The starting design is a 63-residue minibinder with three helices, modelled against a DUF6985 domain-containing protein from Gammaproteobacteria.

Starting binder: MSREFFRRYVEKADNSDTLFAVFHRVISHIARAHGTSHLPPGEFDAAEDQFLEARAEYLAERR

Target: MKLAIGNIVFTKVKSEYDEEWYDWLSSELSIPFLNNSKLQIRLDFNDQELDEFKSELEKTLNNTLALDKGDREYLKEHLFAYYRDFVLDVGEECLEDMPAQENEDDIFEFVHISSLSISRSSITEEFFCQFIGGCDWEIEHGISISFKDGKNLAKVGGYGHINNSDAYADKSMDKYIYYGNIVKTYAAE

The two are predicted to dock like this:
């Protein structure tokens, strides 16, 4: 079963995790935010929601594909905060093959995005794209990077909720991008 | 969701993805089945605890 949203065709396929579940996946697309690496985009919606939110999904998809080098540069501060929070909590000696980083300049090189999804907060009713993958400093919890409307950086951290207001059931938490135990960063104005 | 429910997915975490990538994909499917894109924080945390318990049981069986 296929669905077009803007110029992107999505196919309903069986989930790799359970044969009774399905995913809505695009073809592999060149993703400018990831230096034109190719990924499928996944829509985390049921069939009724895809019909209901088609216009909002198209906008979010277009914004996501417009994220670029400038958005990656802005991201580095927040990625380094996540790295720094880990190091302060457990120590540099817990880094196996990753060389310690003194600043944010190269931090994105240790991030390995493998998945891109679109979803909607049931609390704020806003749409997000979410880049998900691994990072070399936090192997178990990996990394998730969310942009509100596919445009404004909203959350950086390990795998989790798409924004901080969902994660804490508190809208005031959306002022943070990275919210760690020791290190915190703030959304830009 | 119970630790028995999660046991079938824990093996996939060893073989293909980071530990929490599998958990989040499973939770996304469950939320979508209930007409939401996400679980409430309390339900999410409880499900995560059950997933981690299932993983601990799985690893203990492999020792």
């Amino acid at each position: 079963m296929k669905l077009a949203i803007g110029n992107i065709v999505f196919t309903k396929v069986k989930s790799e995790y359970d044969e009774e579940w399905y995913d809505w996946l695009s073809s592999e697309l060149s993703i400018p935010f990831l230096n034109n690496s190719k990924l499928q985009i996944r829509l985390d919606f049921n069939d009724q929601e895809l019909d209901e939110f088609k216009s909002e999904l198209e906008k979010t998809l277009n914004n996501t594909l417009a994220l670029d080098k400038g958005d990656r540069e802005y991201l580095k501060e927040h990625l380094f905060a996540y790295y720094r929070d880990f190091v302060l909590d457990v120590g540099e000696e817990c880094l196996e093959d990753m060389p310690a980083q003194e600043n944010e300049d190269d931090i994105f090189e240790f991030v390995h995005i493998s998945s891109l999804s679109i979803s909607r907060s049931s609390i704020t009713e806003e749409f997000f794209c979410q880049f998900i993958g691994g990072c070399d400093w936090e192997i178990e919890h990996g990394i998730s990077i969310s942009f509100k409307d596919g445009k404004n950086l909203a959350k950086v951290g390990g795998y989790g909720h798409i924004n901080n207001s969902d994660a804490y059931a508190d809208k005031s938490m959306d002022k943070y991008i990275y919210y760690g135990n020791i290190v915190k960063t703030y959304a830009a104005e | 969701m119970s630790r028995e429910f999660f046991r079938r997915y824990v093996e996939k975490a060893d073989n293909s993805d980071t530990l929490f990538a599998v958990f989040h994909r499973v939770i996304s499917h469950i939320a979508r089945a209930h007409g939401t894109s996400h679980l409430p924080p309390g339900e999410f945390d409880a499900a995560e605890d059950q997933f981690l318990e299932a993983r601990a049981e799985y690893l203990a069986e492999r020792r």

Every structure and every effect on binding here comes from a computer prediction, and none is measured.

Helix 2 makes most of the contacts. Near its start, binder Phe20 and His24 lie against target Tyr159 and its surroundings. Further along, binder Arg25, His29 and Arg32 all reach target Asp23, with Arg32 also pairing with target Asp44. Helix 1 brings Tyr9 and Lys12 to the target loop carrying Tyr17, Asp18 and Trp21. The binder's second loop and the start of helix 3 sit around target His161.

Each round tests a mutation on the baseline, meaning the best design so far, and only a mutation that improves on it is carried forward.

Round 1 is L39F, and the predicted interface is plausibly about as stable as before. Binder Leu39, in the second loop, only grazes target His161, while Phe39 hydrogen bonds to it through the backbone. Binder Thr36 gains a hydrogen bond to target Ser122, but binder His38 and Pro41 lose their packing on target His161 and Ala169, respectively. These shifts may cancel, and Leu39 stays.

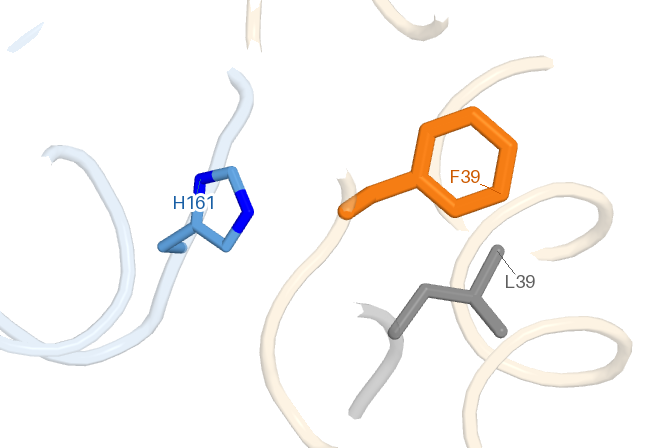
L39F beside target His161, with the old side chain in gray, the new one in orange and the target in blue. Throughout, dashed lines are the polar contacts of just the one model drawn; only those that persist from model to model count as bonds in the text.

Round 2 tries R8M, and predicted affinity for the target is reduced. Arg8 in helix 1 brushes target Asp18, whereas methionine finds no lasting partner. Binder Leu19 also comes off target Glu140. Even with little direct contact, a positive charge may be useful beside this acidic loop.

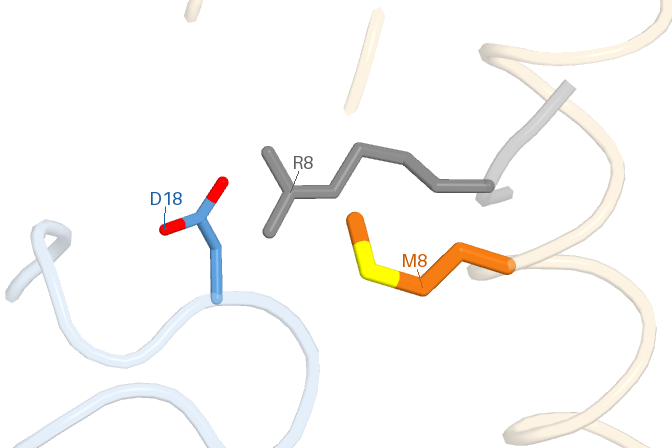
R8M, shown with target Asp18.

Following V26T in round 3, the binder is expected to bind more weakly. Val26 in helix 2 rests on target Trp21. The mutant cannot be placed reliably, so its contacts are unknown. Threonine is about the size of valine but swaps a methyl for a hydroxyl, which suggests that the tryptophan prefers a nonpolar neighbour.

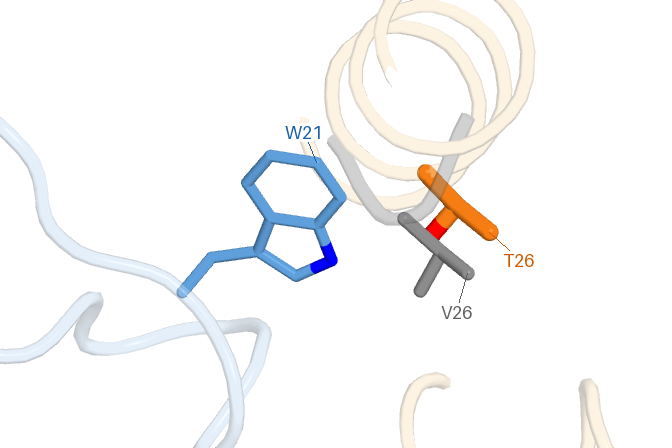
V26T next to target Trp21.

With G35R in round 4, the binder's modelled hold loosens. Gly35, in the second loop, sits at the edge of contact with target Asn46 and Glu49. Arginine might seem a natural partner for that glutamate, but no trustworthy bound arrangement emerges. The loop may need glycine's small size or backbone freedom.

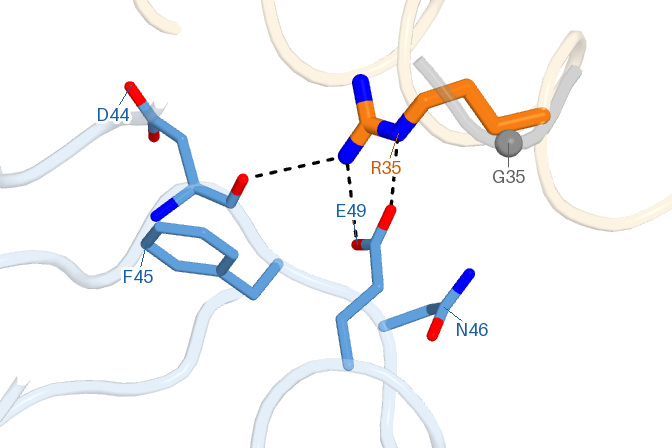
G35R with target Asp44, Phe45, Asn46 and Glu49.

Round 5 is L39R, and the computed interface is plausibly much less stable. Binder Leu39 has only a glancing contact with target His161, too little to explain the drop, and the mutant's placement is uncertain. Since phenylalanine is tolerated here, a hydrophobic side chain may help organise the binder's own loop.

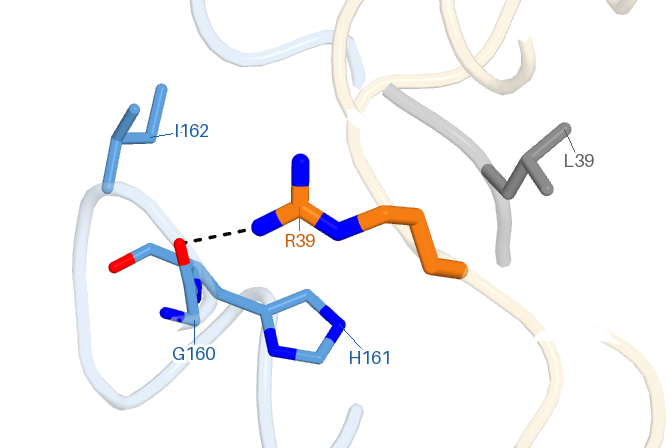
L39R near target Gly160, His161 and Ile162.

Round 6 brings L19D, and predicted affinity falls. Leu19, early in helix 2, leans on target Glu140, while aspartate keeps no steady contact. Binder His24 gains a hydrogen bond to target Gln130, and binder Pro41 leaves target Ala169. The likely cost is trading a packing contact for a negative charge near another one.

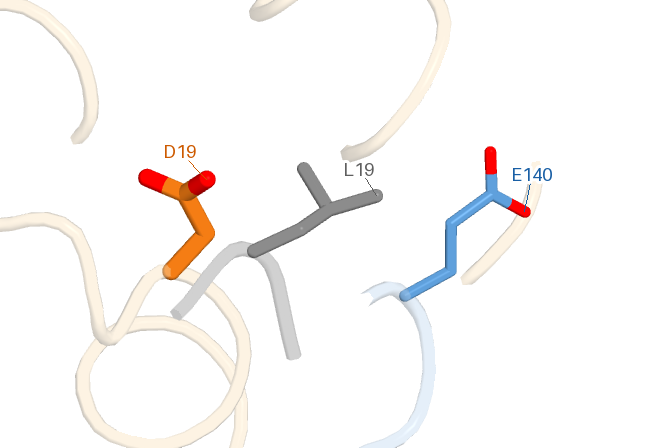
L19D beside target Glu140.

After F20E in round 7, the binder is predicted to bind more weakly. Phe20 in helix 2 nestles against target Glu140, His141 and Tyr159. The glutamate version has no dependable placement, but it probably suffers both from losing the ring's broad packing surface and from bringing an acid toward target Glu140.

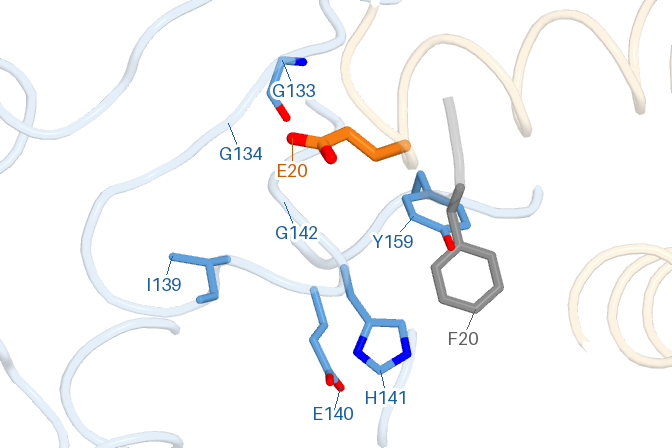
F20E among target residues including Glu140, His141, Gly142 and Tyr159.

With F44E in round 8, the computed hold is essentially unchanged. Phe44 in helix 3 covers target Gly160 and His161, and glutamate replaces that packing with a hydrogen bond to the histidine. The same substitution that hurts at position 20 is tolerated here, perhaps because it finds a polar partner. The baseline keeps Phe44.

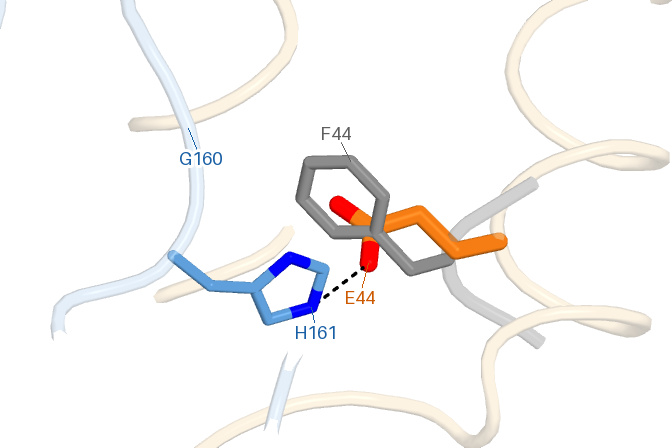
F44E with target Gly160 and His161.

Round 9 tests Y9M, and the modelled interface is plausibly less stable. Tyr9 in helix 1 lies against target Asp18 and Trp21 and hydrogen bonds to the aspartate. Methionine touches both, plus target Tyr17, but lacks that bond. Binder Lys12 also loses its bond to the backbone of target Glu16, and binder Val26 comes off Trp21. New contacts from binder Phe20 to target Gly142 and binder Glu48 to target Tyr159 apparently do not make up for this.

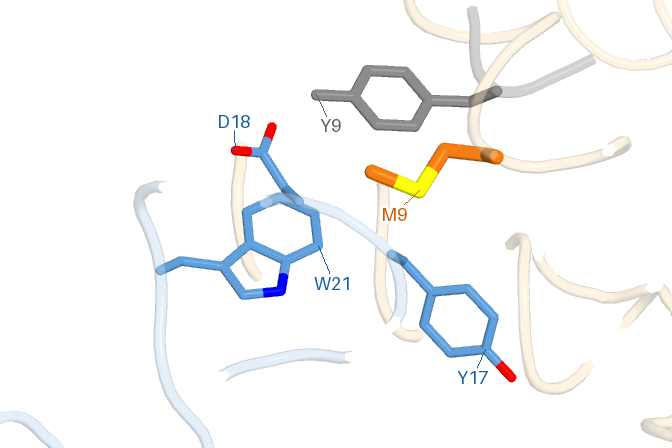
Y9M against target Tyr17, Asp18 and Trp21.

Round 10 is R25H, and predicted affinity improves. Arg25, midway along helix 2, forms a salt bridge with target Asp23 but also sits close to the positive charge of target Arg42. Histidine keeps the packing on target Tyr17 and Arg42, and both touches and hydrogen bonds to Asp23. Being mostly neutral, it probably relieves the repulsion while still satisfying the aspartate.

Elsewhere, binder Asp17 picks up target His112 and Ser114, and binder Phe20 reaches target Gly142, while binder Leu19 and Pro41 let go of target Glu140 and Ala169. R25H joins the baseline.

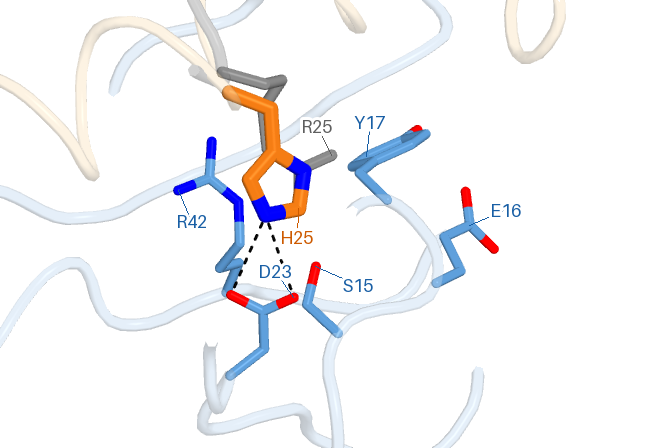
R25H with target Ser15, Glu16, Tyr17, Asp23 and Arg42.

Following A21M in round 11, binding is expected to be weaker than in the new baseline. Ala21 in helix 2 only skims target Ser114, Ser115 and Ile132, and methionine packs against both serines. The added contact does not explain the loss, though a long nonpolar side chain may fit poorly against this polar stretch of strand.

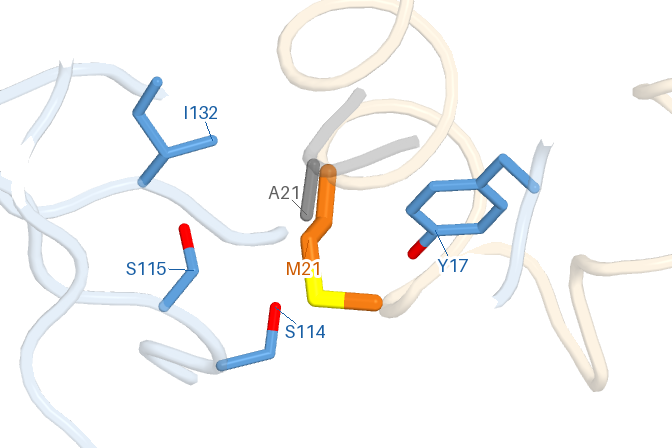
A21M near target Tyr17, Ser114, Ser115 and Ile132.

With S28I in round 12, the predicted hold stays about the same. Ser28 in helix 2 hydrogen bonds to target Arg42, whereas isoleucine rests against target Asp44. This looks like an even trade of a polar bond for packing, and Ser28 remains.

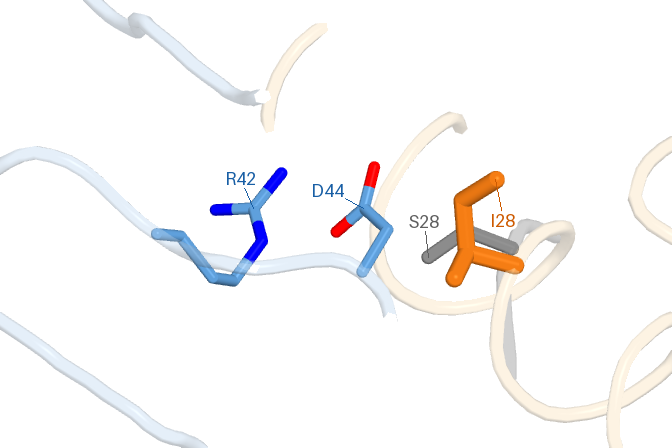
S28I beside target Arg42 and Asp44.

Round 13 tries L52P, and the computed interface is plausibly far less stable. Binder Leu52 hardly reaches target Glu140, and the mutant cannot be positioned with confidence. Proline lacks the backbone NH that a helix relies on, so the likely cause is a disrupted helix 3 and, with it, a disturbed binder fold.

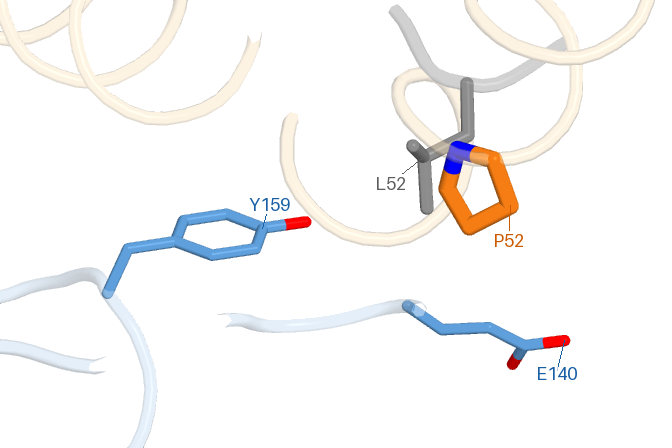
L52P, shown with target Glu140 and Tyr159.

Round 14 is H38E, and predicted affinity rises. His38, in the second loop, packs against target His161 and hydrogen bonds to the backbone of target Gly160. Glutamate only brushes target Ile123 and His161, and a backbone hydrogen bond that binder Leu39 makes to His161 in this baseline disappears. The contacts get sparser, so they do not account for the gain. H38E is carried forward with R25H.

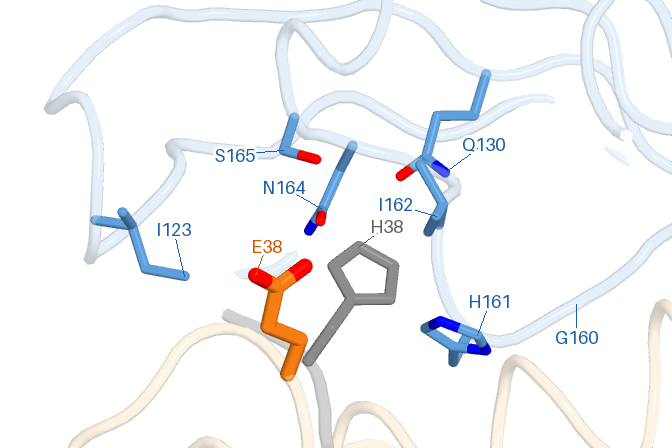
H38E among target residues including Ile123, Gly160 and His161.

After F5R in round 15, the binder is predicted to bind more weakly. Phe5 in helix 1 sits against target Trp21. Arginine instead forms a salt bridge with target Asp18, and binder Met1 moves onto the tryptophan. Salt bridges exposed to water often contribute little, and this one seems worth less than the aromatic contact it replaces.

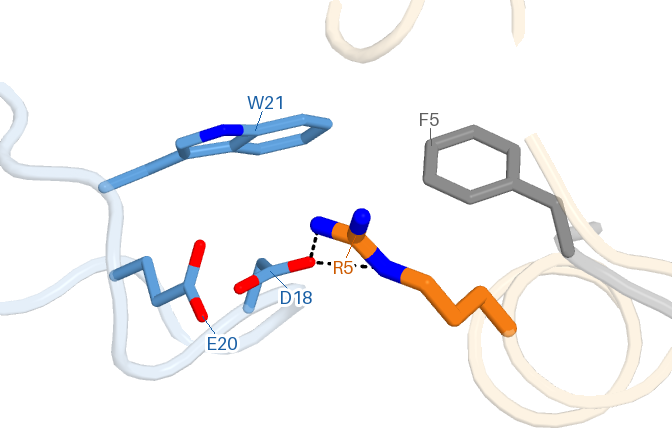
F5R with target Asp18, Glu20 and Trp21.

With S37D in round 16, the modelled hold loosens. Ser37, in the second loop, now lies against target Ser121 and Ser122, hydrogen bonding to both the backbone and side chain of the latter. Aspartate preserves most of this, but the bond from the binder's own backbone is lost. A larger, charged residue may upset the close fit between the loops.

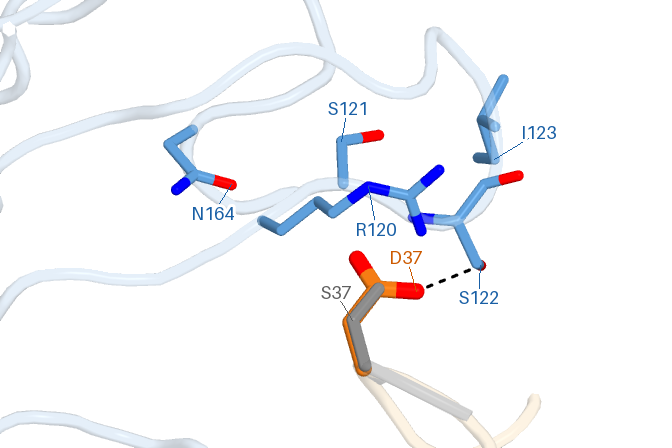
S37D near target Arg120, Ser121, Ser122, Ile123 and Asn164.

Round 17 tests E48F, and the predicted interface is plausibly more stable. Glu48 in helix 3 has no consistent target contact, while phenylalanine reaches target Tyr159. It probably helps by extending the aromatic cluster around that tyrosine, which already includes binder Phe20. Binder Lys12 also regains its hydrogen bond to the backbone of target Glu16. E48F enters the baseline.

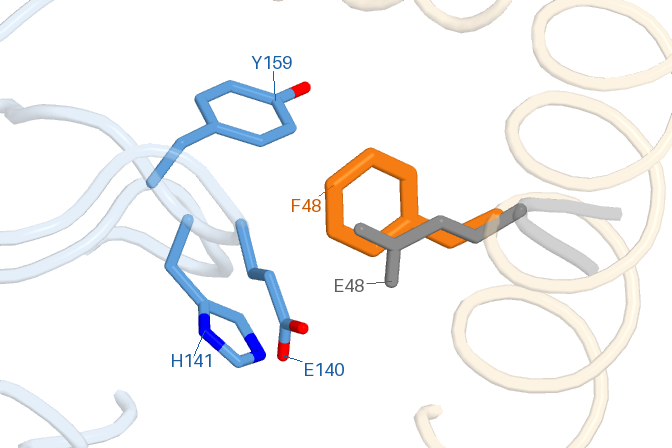
E48F with target Glu140, His141 and Tyr159.

Round 18 is V22I, and predicted affinity is about unchanged. Both valine and isoleucine at this helix 2 position rest on target Tyr17, although the mutant loses the bond from binder Lys12 to target Glu16. The extra carbon brings no evident benefit, so Val22 stays.

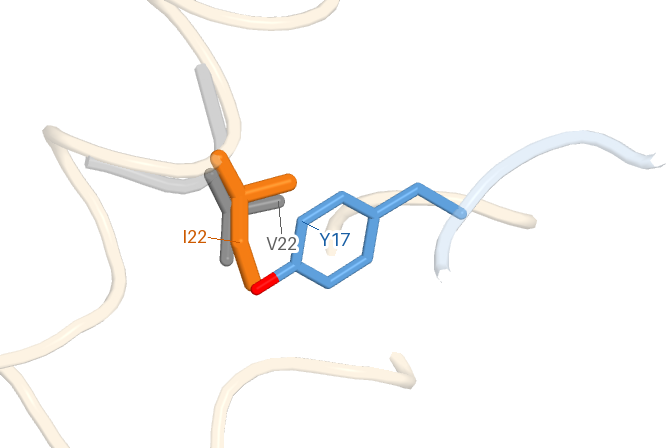
V22I against target Tyr17.

The best design overall is R25H/H38E/E48F, with a confidently modelled interface and predicted binding far better than that of the start.

Final binder: MSREFFRRYVEKADNSDTLFAVFHHVISHIARAHGTSELPPGEFDAAFDQFLEARAEYLAERR

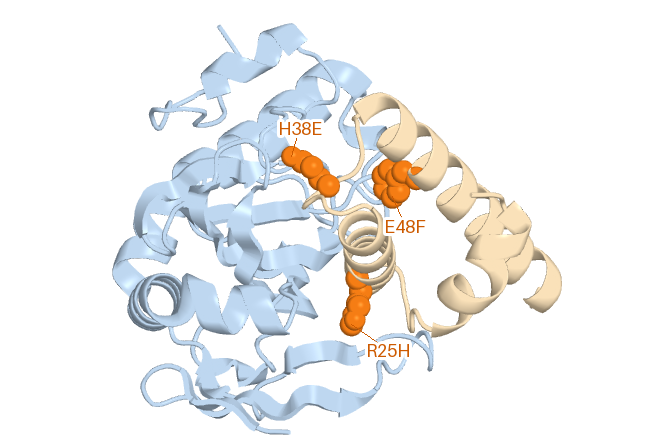
The whole final complex, with the target in pale blue, the binder in pale orange and the R25H/H38E/E48F side chains as orange spheres.

For this target, the predictions favor aromatic and nonpolar packing on either side of a polar centre. On one side, target Tyr159 is surrounded by binder Phe20, Phe23, His24, Phe44 and Phe48, although position 44 also accepts glutamate. On the other, target Tyr17 and Trp21 suit nonpolar residues at binder positions 22 and 26 and a ring at 5, while binder Tyr9 and Arg8 pair with target Asp18. In the centre, target Asp23 lies near Arg42, and a mostly neutral hydrogen bonder such as histidine does better than arginine at binder position 25. Binder His29 and Arg32 add bonds to target Asp23 and Asp44, respectively, though neither is tested by mutation.

In the binder's second loop, the predictions favor glycine at 35, serine at 37 against target Ser122, glutamate at 38 beside target Ile123, and a hydrophobic residue at 39. They argue against acids at binder positions 19 and 20 near target Glu140, methionine's bulk at 21, a hydroxyl at 26, aspartate at 37, arginine at 5, 35 or 39, and proline in the middle of helix 3.